# Substitutions at a nanobody interface with a lipocalin-like protein

## The starting design

The target was a lipocalin-like domain-containing protein from Flavobacteriales, possibly a single domain of it, and the binder was a 122-residue nanobody.

Target: MKISATKIKTLQVLLLLTCSLLSLSCDNNQKRTEIKQELLTGSWKDTSPSALHFTLFNDGTARSDNMKTLLYKNWSVKGNQITFTVESIGNGTSSTDKITYIVEKLTDKEMVLRSGESIYKYKKK

Starting design: QVQLQESGGGLVQAGGSLRLSCAAAGRTDGLLSMGWFRQAPGKEREFVGTMNWASGSTYYADSVKGRFIISRDNAKNTVYLQMNSLKPEDTAVYYCAALVINRALGQMHWYWGQGTQVTVSS

Computed backbone of the complex, before any changes:
């Protein structure tokens, strides 16, 4: 009986400590700062004058849909920011750059990205 | 931070030619491309053509390929659009555009000129 009662108390304390720590740390911070990646995947029509349409895939790759010399290649999300890898293709040469936008709005139909003072608006196809 | 100054628009008969120019001034470090877009009344702005600034390579919309030629003058940060065999469907306001990257901030910005009218009469 004493051995069983001690084991139960030790297990109960460990379970309570692990649950409490994991719940307090993970759920609140992640929900407030994370963007739902499911909403990002798909094809986006750029309704700004630049008209740079792209498709985002679940595996973190991207495709430019209407521009052949400026290609979105990869995307990732951290907090409220999306970062693209962009390839600028020339004759026999190319360059690669990382471009980060603040996601100001994201729904199943619309996205608004900010770069400094510039705002870009998209509609999901 | 980048100012674009366009010139060369006007009225021309179908089959004729015009040459547009656009000079970039201000902070042009990080210039990735310069090019041209156009917008007809009641339509969305559409891509015409662009030049990669590092390589000089060009890319054109299908509707203008073989008729329009983009060239540049690196010493003046100036891009040109030679428009040949013009059609009434080419009537639009033509906008110069510059794509500039700020690598320190990881930001990419489009800059636009005020536009120049091209009118092609039948």
């Amino acid at each position: 009986m004493k051995i069983s009662a001690t084991k139960i108390k030790t297990l109960q304390v460990l379970l309570l400590l692990t649950c409490s720590l994991l719940s307090l740390s993970c759920d609140n911070n992640q929900k407030r700062t994370e963007i739902k990646q499911e909403l990002l995947t798909g094809s986006w029509k750029d309704t700004s004058p630049s008209a740079l349409h792209f498709t985002l895939f679940n595996d973190g790759t991207a495709r430019s849909d209407n521009m052949k010399t400026l290609l979105y290649k990869n995307w990732s999300v951290k907090g409220n920011q999306i970062t693209f890898t962009v390839e600028s293709i020339g004759n026999g040469t190319s360059s690669t750059d990382k471009i980060t936008y603040i996601v100001e709005k994201l729904t199943d139909k619309e996205m608004v990205l900010r770069s400094g003072e510039s705002i870009y608006k998209y509609k999901k196809k | 931070q980048v100012q674009l100054q366009e010139s060369g628009g006007g009225l021309v008969q179908a089959g004729g030619s015009l040459r547009l120019s656009c000079a970039a001034a201000g902070r042009t470090d990080g210039l990735l491309s310069m090019g041209w877009f156009r917008q007809a009344p009641g339509k969305e702005r559409e891509f015409v053509g662009t030049m990669n600034w590092a390589s000089g390579s060009t890319y054109y919309a299908d509707s203008v390929k073989g008729r329009f030629i983009i060239s540049r003058d690196n010493a003046k940060n100036t891009v040109y659009l030679q428009m040949n065999s013009l059609k009434p469907e080419d009537t639009a306001v033509y906008y110069c555009a510059a794509l500039v990257i700020n690598r320190a901030l990881g930001q990419m910005h489009w800059y636009w000129g005020q536009g120049t009218q091209v009118t092609v009469s039948s």

All structures and effects reported here were computed by modelling the complex, and none was measured. Residues are numbered sequentially along each chain, not by an antibody scheme, and belong to the binder unless assigned to the target.

CDR3 lay against the target's strands. L99, I101 and M108 covered a patch formed by target L70, D97 and I99, R103 made a salt bridge with target D97, and G106 paired its backbone with target T100. H109 hydrogen-bonded to target S118, while W110 and framework W112 rested on the target's P49–L52 loop.

CDR2 reached target G90 and N91 through N52 and S55, and target K68 and T69 through Y59. From the framework, R45 and F47 met target P49 and M67, respectively, and E44 formed a salt bridge with target K45. This design served as the first lead.

## CDR3 and CDR2 at the strands and adjoining loops

G106D/M108D ranked far lower than the starting design. The model could not place this candidate reliably, so its contacts are unknown. G106 had bonded to the backbone of target T100, and M108 had covered target L70 and I99. Burying a carboxylate against those hydrocarbon side chains is a plausible cause, although the two substitutions were not separated.

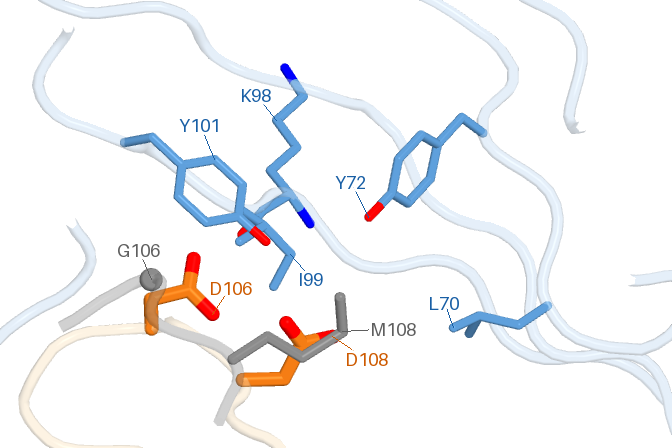
G106D/M108D laid onto the earlier pose near target L70, K98 and I99, with old side chains gray, new ones orange and target residues blue, as in all close-ups. Only one of the repeated predictions is pictured each time, with dashes for its possible hydrogen bonds; the discussion ignores those that don't recur across predictions.

S55A left the ranking about where it was. Alanine kept the contact with target G90 but gave up the hydrogen bond to the backbone of target N91, which suggests that the serine hydroxyl contributed little.

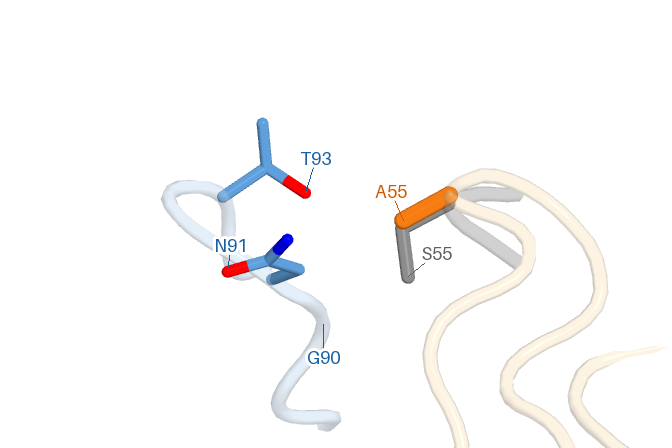
S55A beside target G90, N91 and T93.

Y59D also ranked level with the current lead. Tyrosine had lain against target K68 and T69, whereas aspartate touched only K68 and hydrogen-bonded to its backbone. M108 gained contact with target Y72, and S55 lost its bond to target N91. A polar interaction beside the lysine apparently could stand in for the ring.

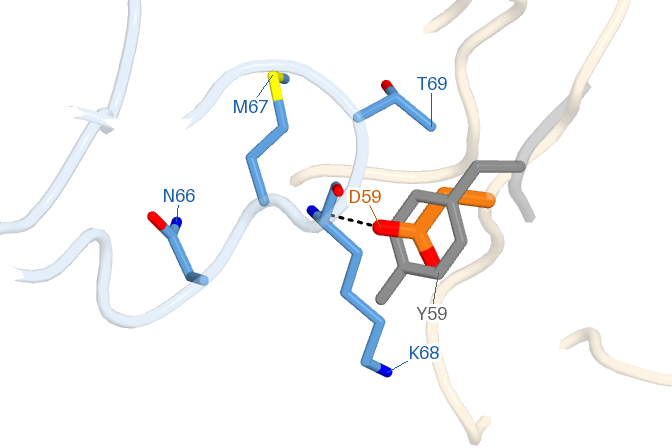
Y59D with target N66, M67, K68 and T69.

L32N/G106R ranked higher and became the current lead. In CDR1, leucine had only grazed target S88, and asparagine now hydrogen-bonded to it. R106 kept the backbone pairing with target T100 and laid its long side chain against target K98 and T100.

M108 also reached target Y72 and gained backbone hydrogen bonds to target S115 and Y120, while I101 lost contact with target I99 and H109 with target S115. Either substitution could have supplied the benefit.

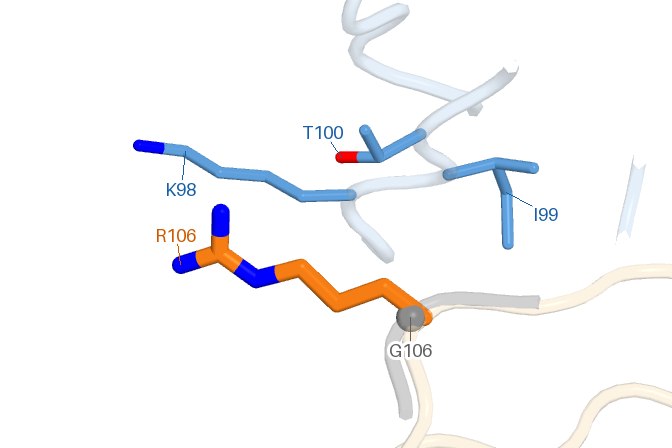
G106R alongside target K98, I99 and T100.

With S57H/Q107Y, the ranking fell. H57 touched target G90 and N91 but lacked the serine's bond to the N91 backbone. Y107 only brushed target I99 and S115, where glutamine had sat against S115. M108 lost both backbone bonds, and W110 traded target Y120 for M67. The larger rings may have displaced CDR3 more than a new bond from H109 to target Y120 could offset.

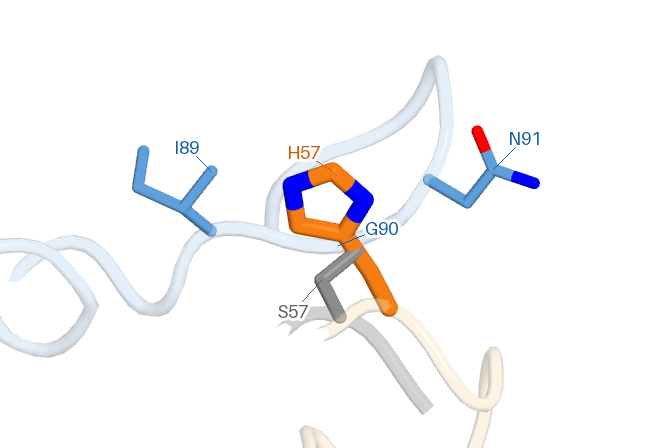
S57H next to target I89, G90 and N91.

## The far end of CDR3 and neighbouring sites

N52G/R106L/W110R ranked below the current lead. Position 52 lost an already marginal hold on the target, and L106 reproduced the arginine's contacts. R110 stayed on target S50 and L52 but exchanged Y120 for M67. M108 lost its backbone bonds, and R45 left target P49 as W112 bonded to that residue's backbone. A charged group near leucine and methionine may fit less well than an aromatic ring, but W110R was not tested alone.

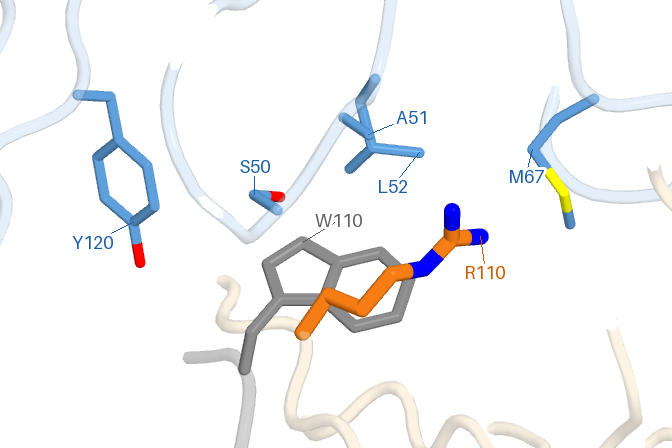
W110R among target S50, L52, M67 and Y120.

M108V/H109E likewise ranked lower. Methionine had spanned target L70, Y72 and I99 and bonded through its backbone to target S115 and Y120, whereas valine reached only I99. Glutamate lost the histidine's bond to target S118 and found no lasting partner, and I101 came away from target D97. Valine was probably too short for the patch, though both substitutions removed interactions.

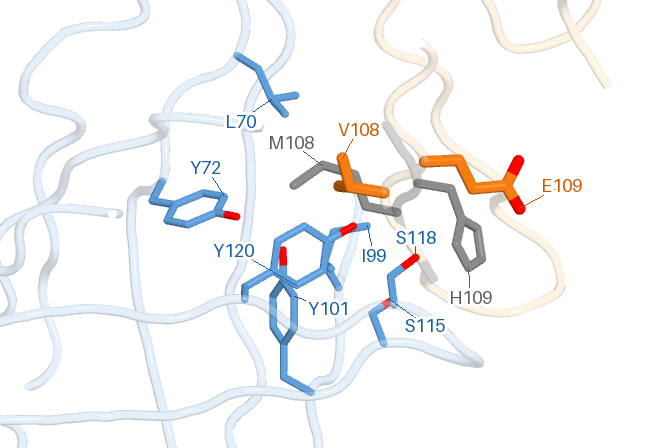
M108V/H109E facing target L70, Y72, I99, S115, S118 and Y120.

S57D/R106G/H109N made no appreciable difference to the ranking, and the lead was kept. D57 retained only a contact with target N91, losing the backbone bond and the contact with target G90. G106 kept the pairing with target T100 without the arginine's side-chain contacts, and M108 lost its bond to target Y120. N109 hydrogen-bonded to target S115 as well as S118, which may have balanced these losses.

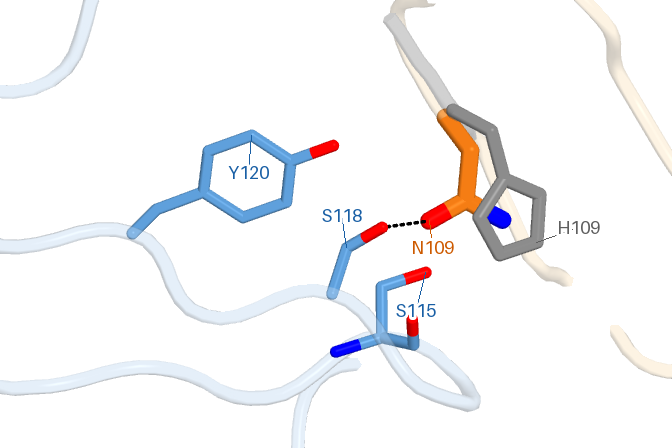
H109N with target S115, S118 and Y120.

The S33F candidate ranked about the same as the current lead. Serine had made no persistent contact from this CDR1 position, and phenylalanine only skimmed target M67, apparently too lightly to matter.

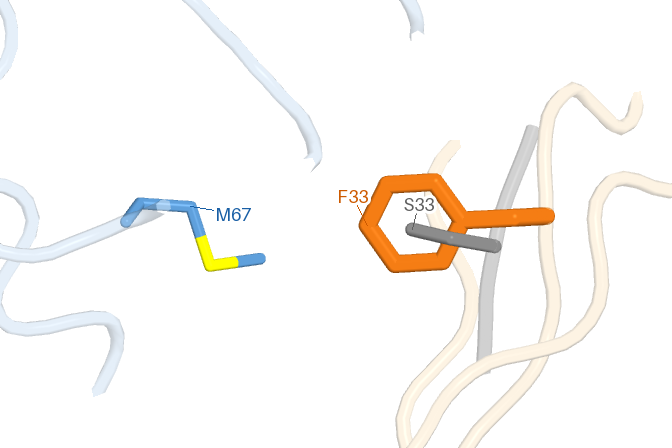
S33F near target M67.

I101R dropped far down the ranking. Isoleucine had rested against target D97, and no dependable binding arrangement was predicted for the arginine variant. Although the nearby aspartate might seem to invite a positive charge, R103 already paired with it. The site may lack room for another long, charged side chain.

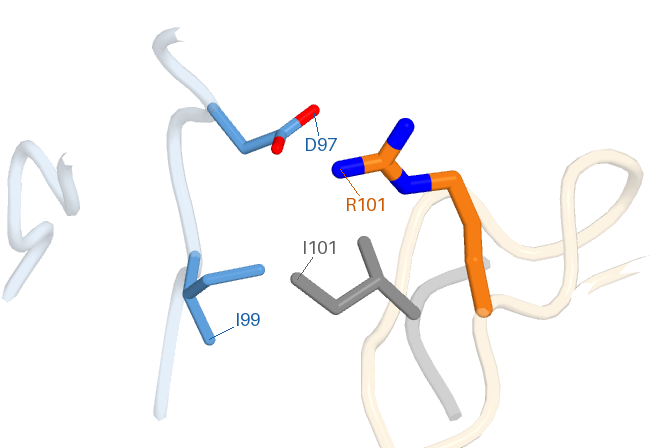
I101R laid onto the earlier pose beside target D97 and I99.

## CDR2 and the target loops around K68 and N91

S55D ranked far higher and replaced the current lead. Like serine, aspartate touched target G90 and hydrogen-bonded to the backbone of target N91, although it made less contact with N91 otherwise. H109 regained target S115, and M108 lost its bond to target Y120. These small shifts do not explain the size of the gain. A carboxylate may accept a backbone hydrogen bond more strongly than a hydroxyl does, which would fit the earlier indifference to alanine.

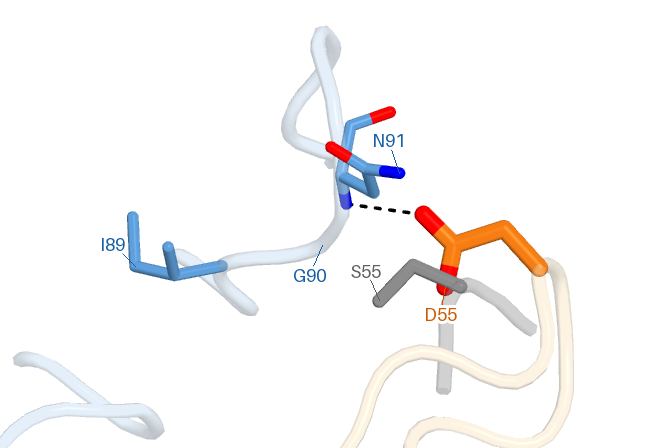
S55D at target I89, G90 and N91.

Y59R ranked far lower than this lead. Arginine kept the tyrosine's contacts with target K68 and T69, and E44, F47 and T50 added contacts with target K45, K68 and M67, respectively, so lost contacts do not account for the result. Repulsion from target K68 is a reasonable inference, since aspartate had been tolerated here.

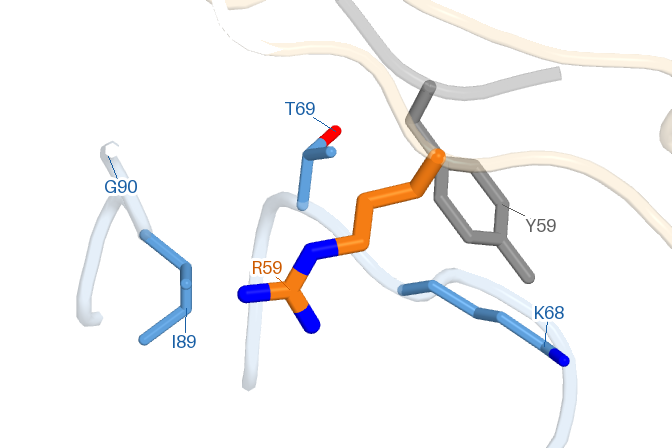
Y59R with target K68, T69, I89 and G90.

D55T caused a large fall in rank. Threonine still touched target G90 but did not bond to the backbone of target N91, while M108 recovered its bond to target Y120. The result supported a specific role for the carboxylate that a small hydroxyl side chain could not fill.

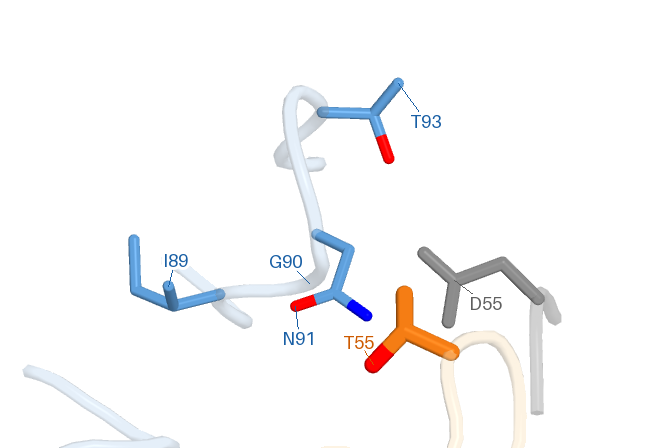
D55T beside target G90, N91 and T93.

D55P, too, ranked far below the current lead. Proline lost both target G90 and the bond to target N91, leaving only a faint contact with target T93. F37 and T50 gained contacts with target M67 and T69, and R45 left target P49. Proline has no side-chain acceptor and may also have distorted the CDR2 turn.

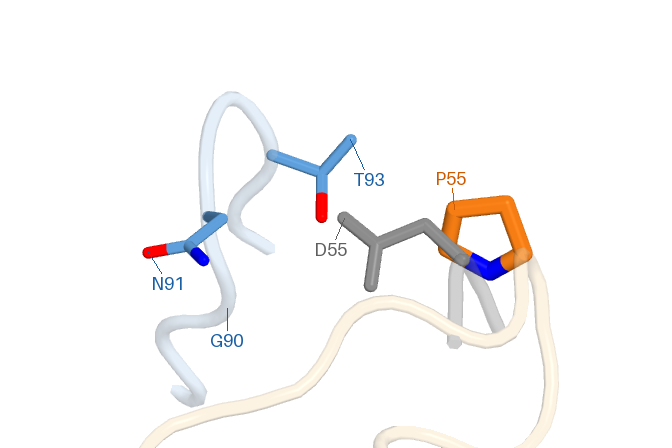
D55P near target G90, N91 and T93.

## CDR3 against target S115, S118 and Y120, with other loop positions

G30N/H109N/W110F ranked higher and was carried forward as the current lead. Position 30 made no sustained target contact before or after. Histidine had touched target S115 and bonded to S118, whereas N109 hydrogen-bonded to target S115, S118 and Y120. F110 kept the contacts with target S50 and L52 and the backbone bond to target Y120, but no longer packed against that tyrosine. An amide can both donate and accept hydrogen bonds, which suits this cluster of hydroxyls, although no candidate isolated its effect.

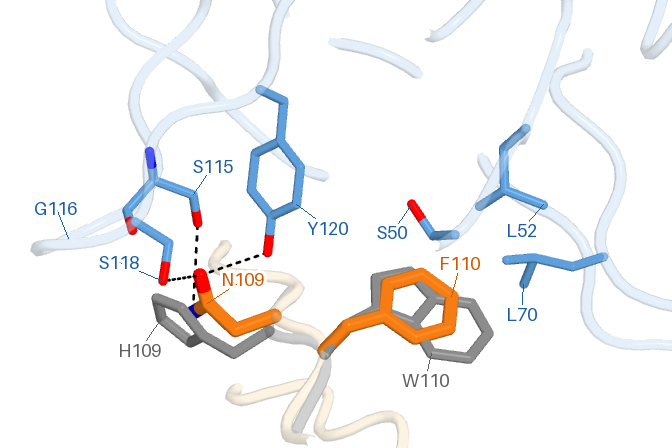
H109N/W110F with target S50, L52, S115, S118 and Y120.

S57T/N109T lowered the ranking. T57 preserved the serine's contacts with target G90 and N91, including the hydrogen bond. T109 lost all the asparagine's bonds and scarcely reached target S118 and Y120, and F110 lost its backbone bond to target Y120. New interactions of N52 with the backbone of target I89 and of R106 with target I99 did not compensate. The shorter reach at 109 was the likelier cause.

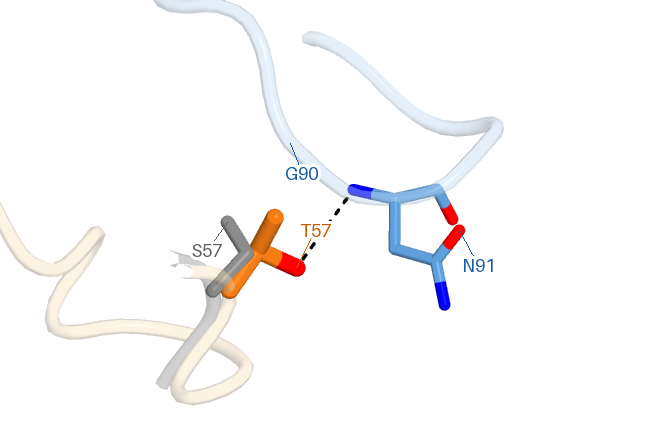
S57T against target G90 and N91.

L99F/N109D ranked far lower. F99 extended from target L70 to L52 and M67, while D109 bonded to target S118 and Y120 but not S115. F110 exchanged its backbone bond to target Y120 for packing against it. In CDR2, D55 lost a bond to target T93 that was present in the lead, and S57 left target G90. The bulkier ring may have shifted the binder, or the carboxylate may have been a poor replacement for the amide.

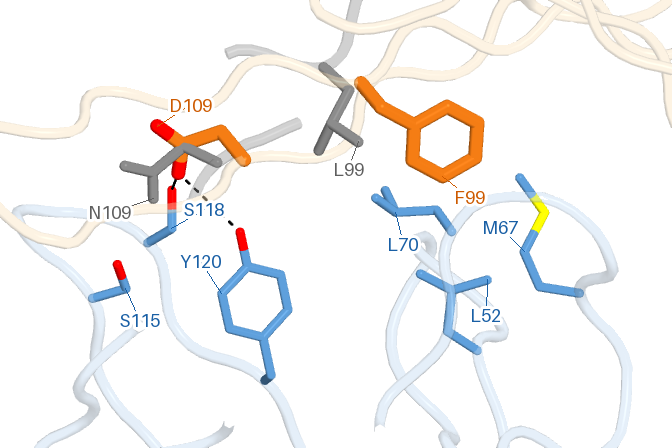
L99F/N109D among target L52, M67, L70, S115, S118 and Y120.

For R106K/F110L, the rank was again far lower. Lysine kept the backbone pairing with target T100 but lacked the arginine's side-chain contacts with target K98 and T100. Leucine still met target S50 and L52 but lost the backbone bond to target Y120. F37 also left target S50, and N109 lost its bond to target S115. Because glycine at 106 had been tolerated in another combination, loss of the ring at 110 is the more suggestive explanation, though an unproven one.

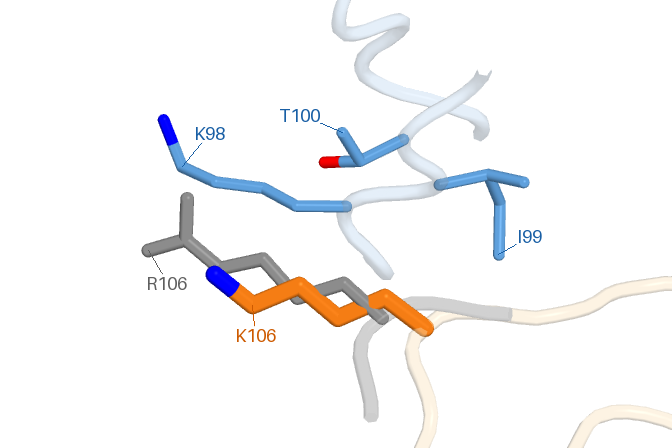
R106K alongside target K98, I99 and T100.

## The final design and what the target favors

The best design overall carried G30N/L32N/S55D/G106R/H109N/W110F. It ranked far higher than the starting design, and its interface was predicted with confidence.

Final design: QVQLQESGGGLVQAGGSLRLSCAAAGRTDNLNSMGWFRQAPGKEREFVGTMNWADGSTYYADSVKGRFIISRDNAKNTVYLQMNSLKPEDTAVYYCAALVINRALRQMNFYWGQGTQVTVSS

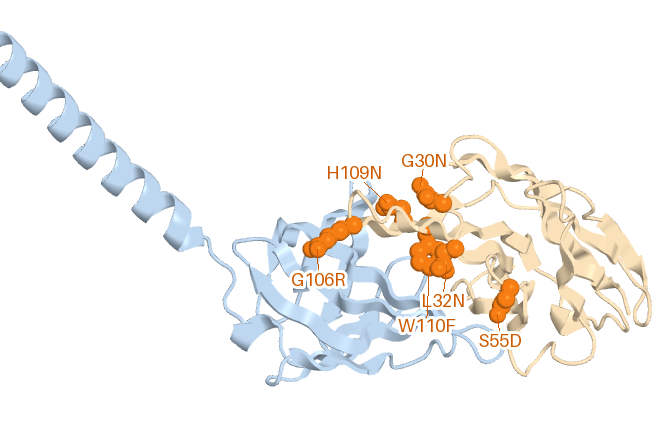
The final complex, with the target pale blue, the binder pale orange and the side chains that differ from the start shown as orange spheres.

The predictions most clearly favor aspartate at 55, bonded to the backbone of target N91 and to target T93. In CDR3, they favor L99, I101 and a long, nonpolar M108 over target L70, D97 and I99, with backbone pairing from position 106 to target T100. R103 and E44 supplied salt bridges but were never varied.

Evidence from combined substitutions supports asparagine at 109 for the hydroxyls of target S115, S118 and Y120, and an aromatic residue at 110 against target S50 and L52. Asparagine at 32, bonded to target S88, and arginine at 106 were favored as a pair.

The predictions argue against arginine at 59 or 101 and against replacing D55 with threonine or proline. Less certainly, they disfavor a short or acidic residue at 108, threonine or an acid at 109, a bulky ring at 99 and a nonaromatic residue at 110.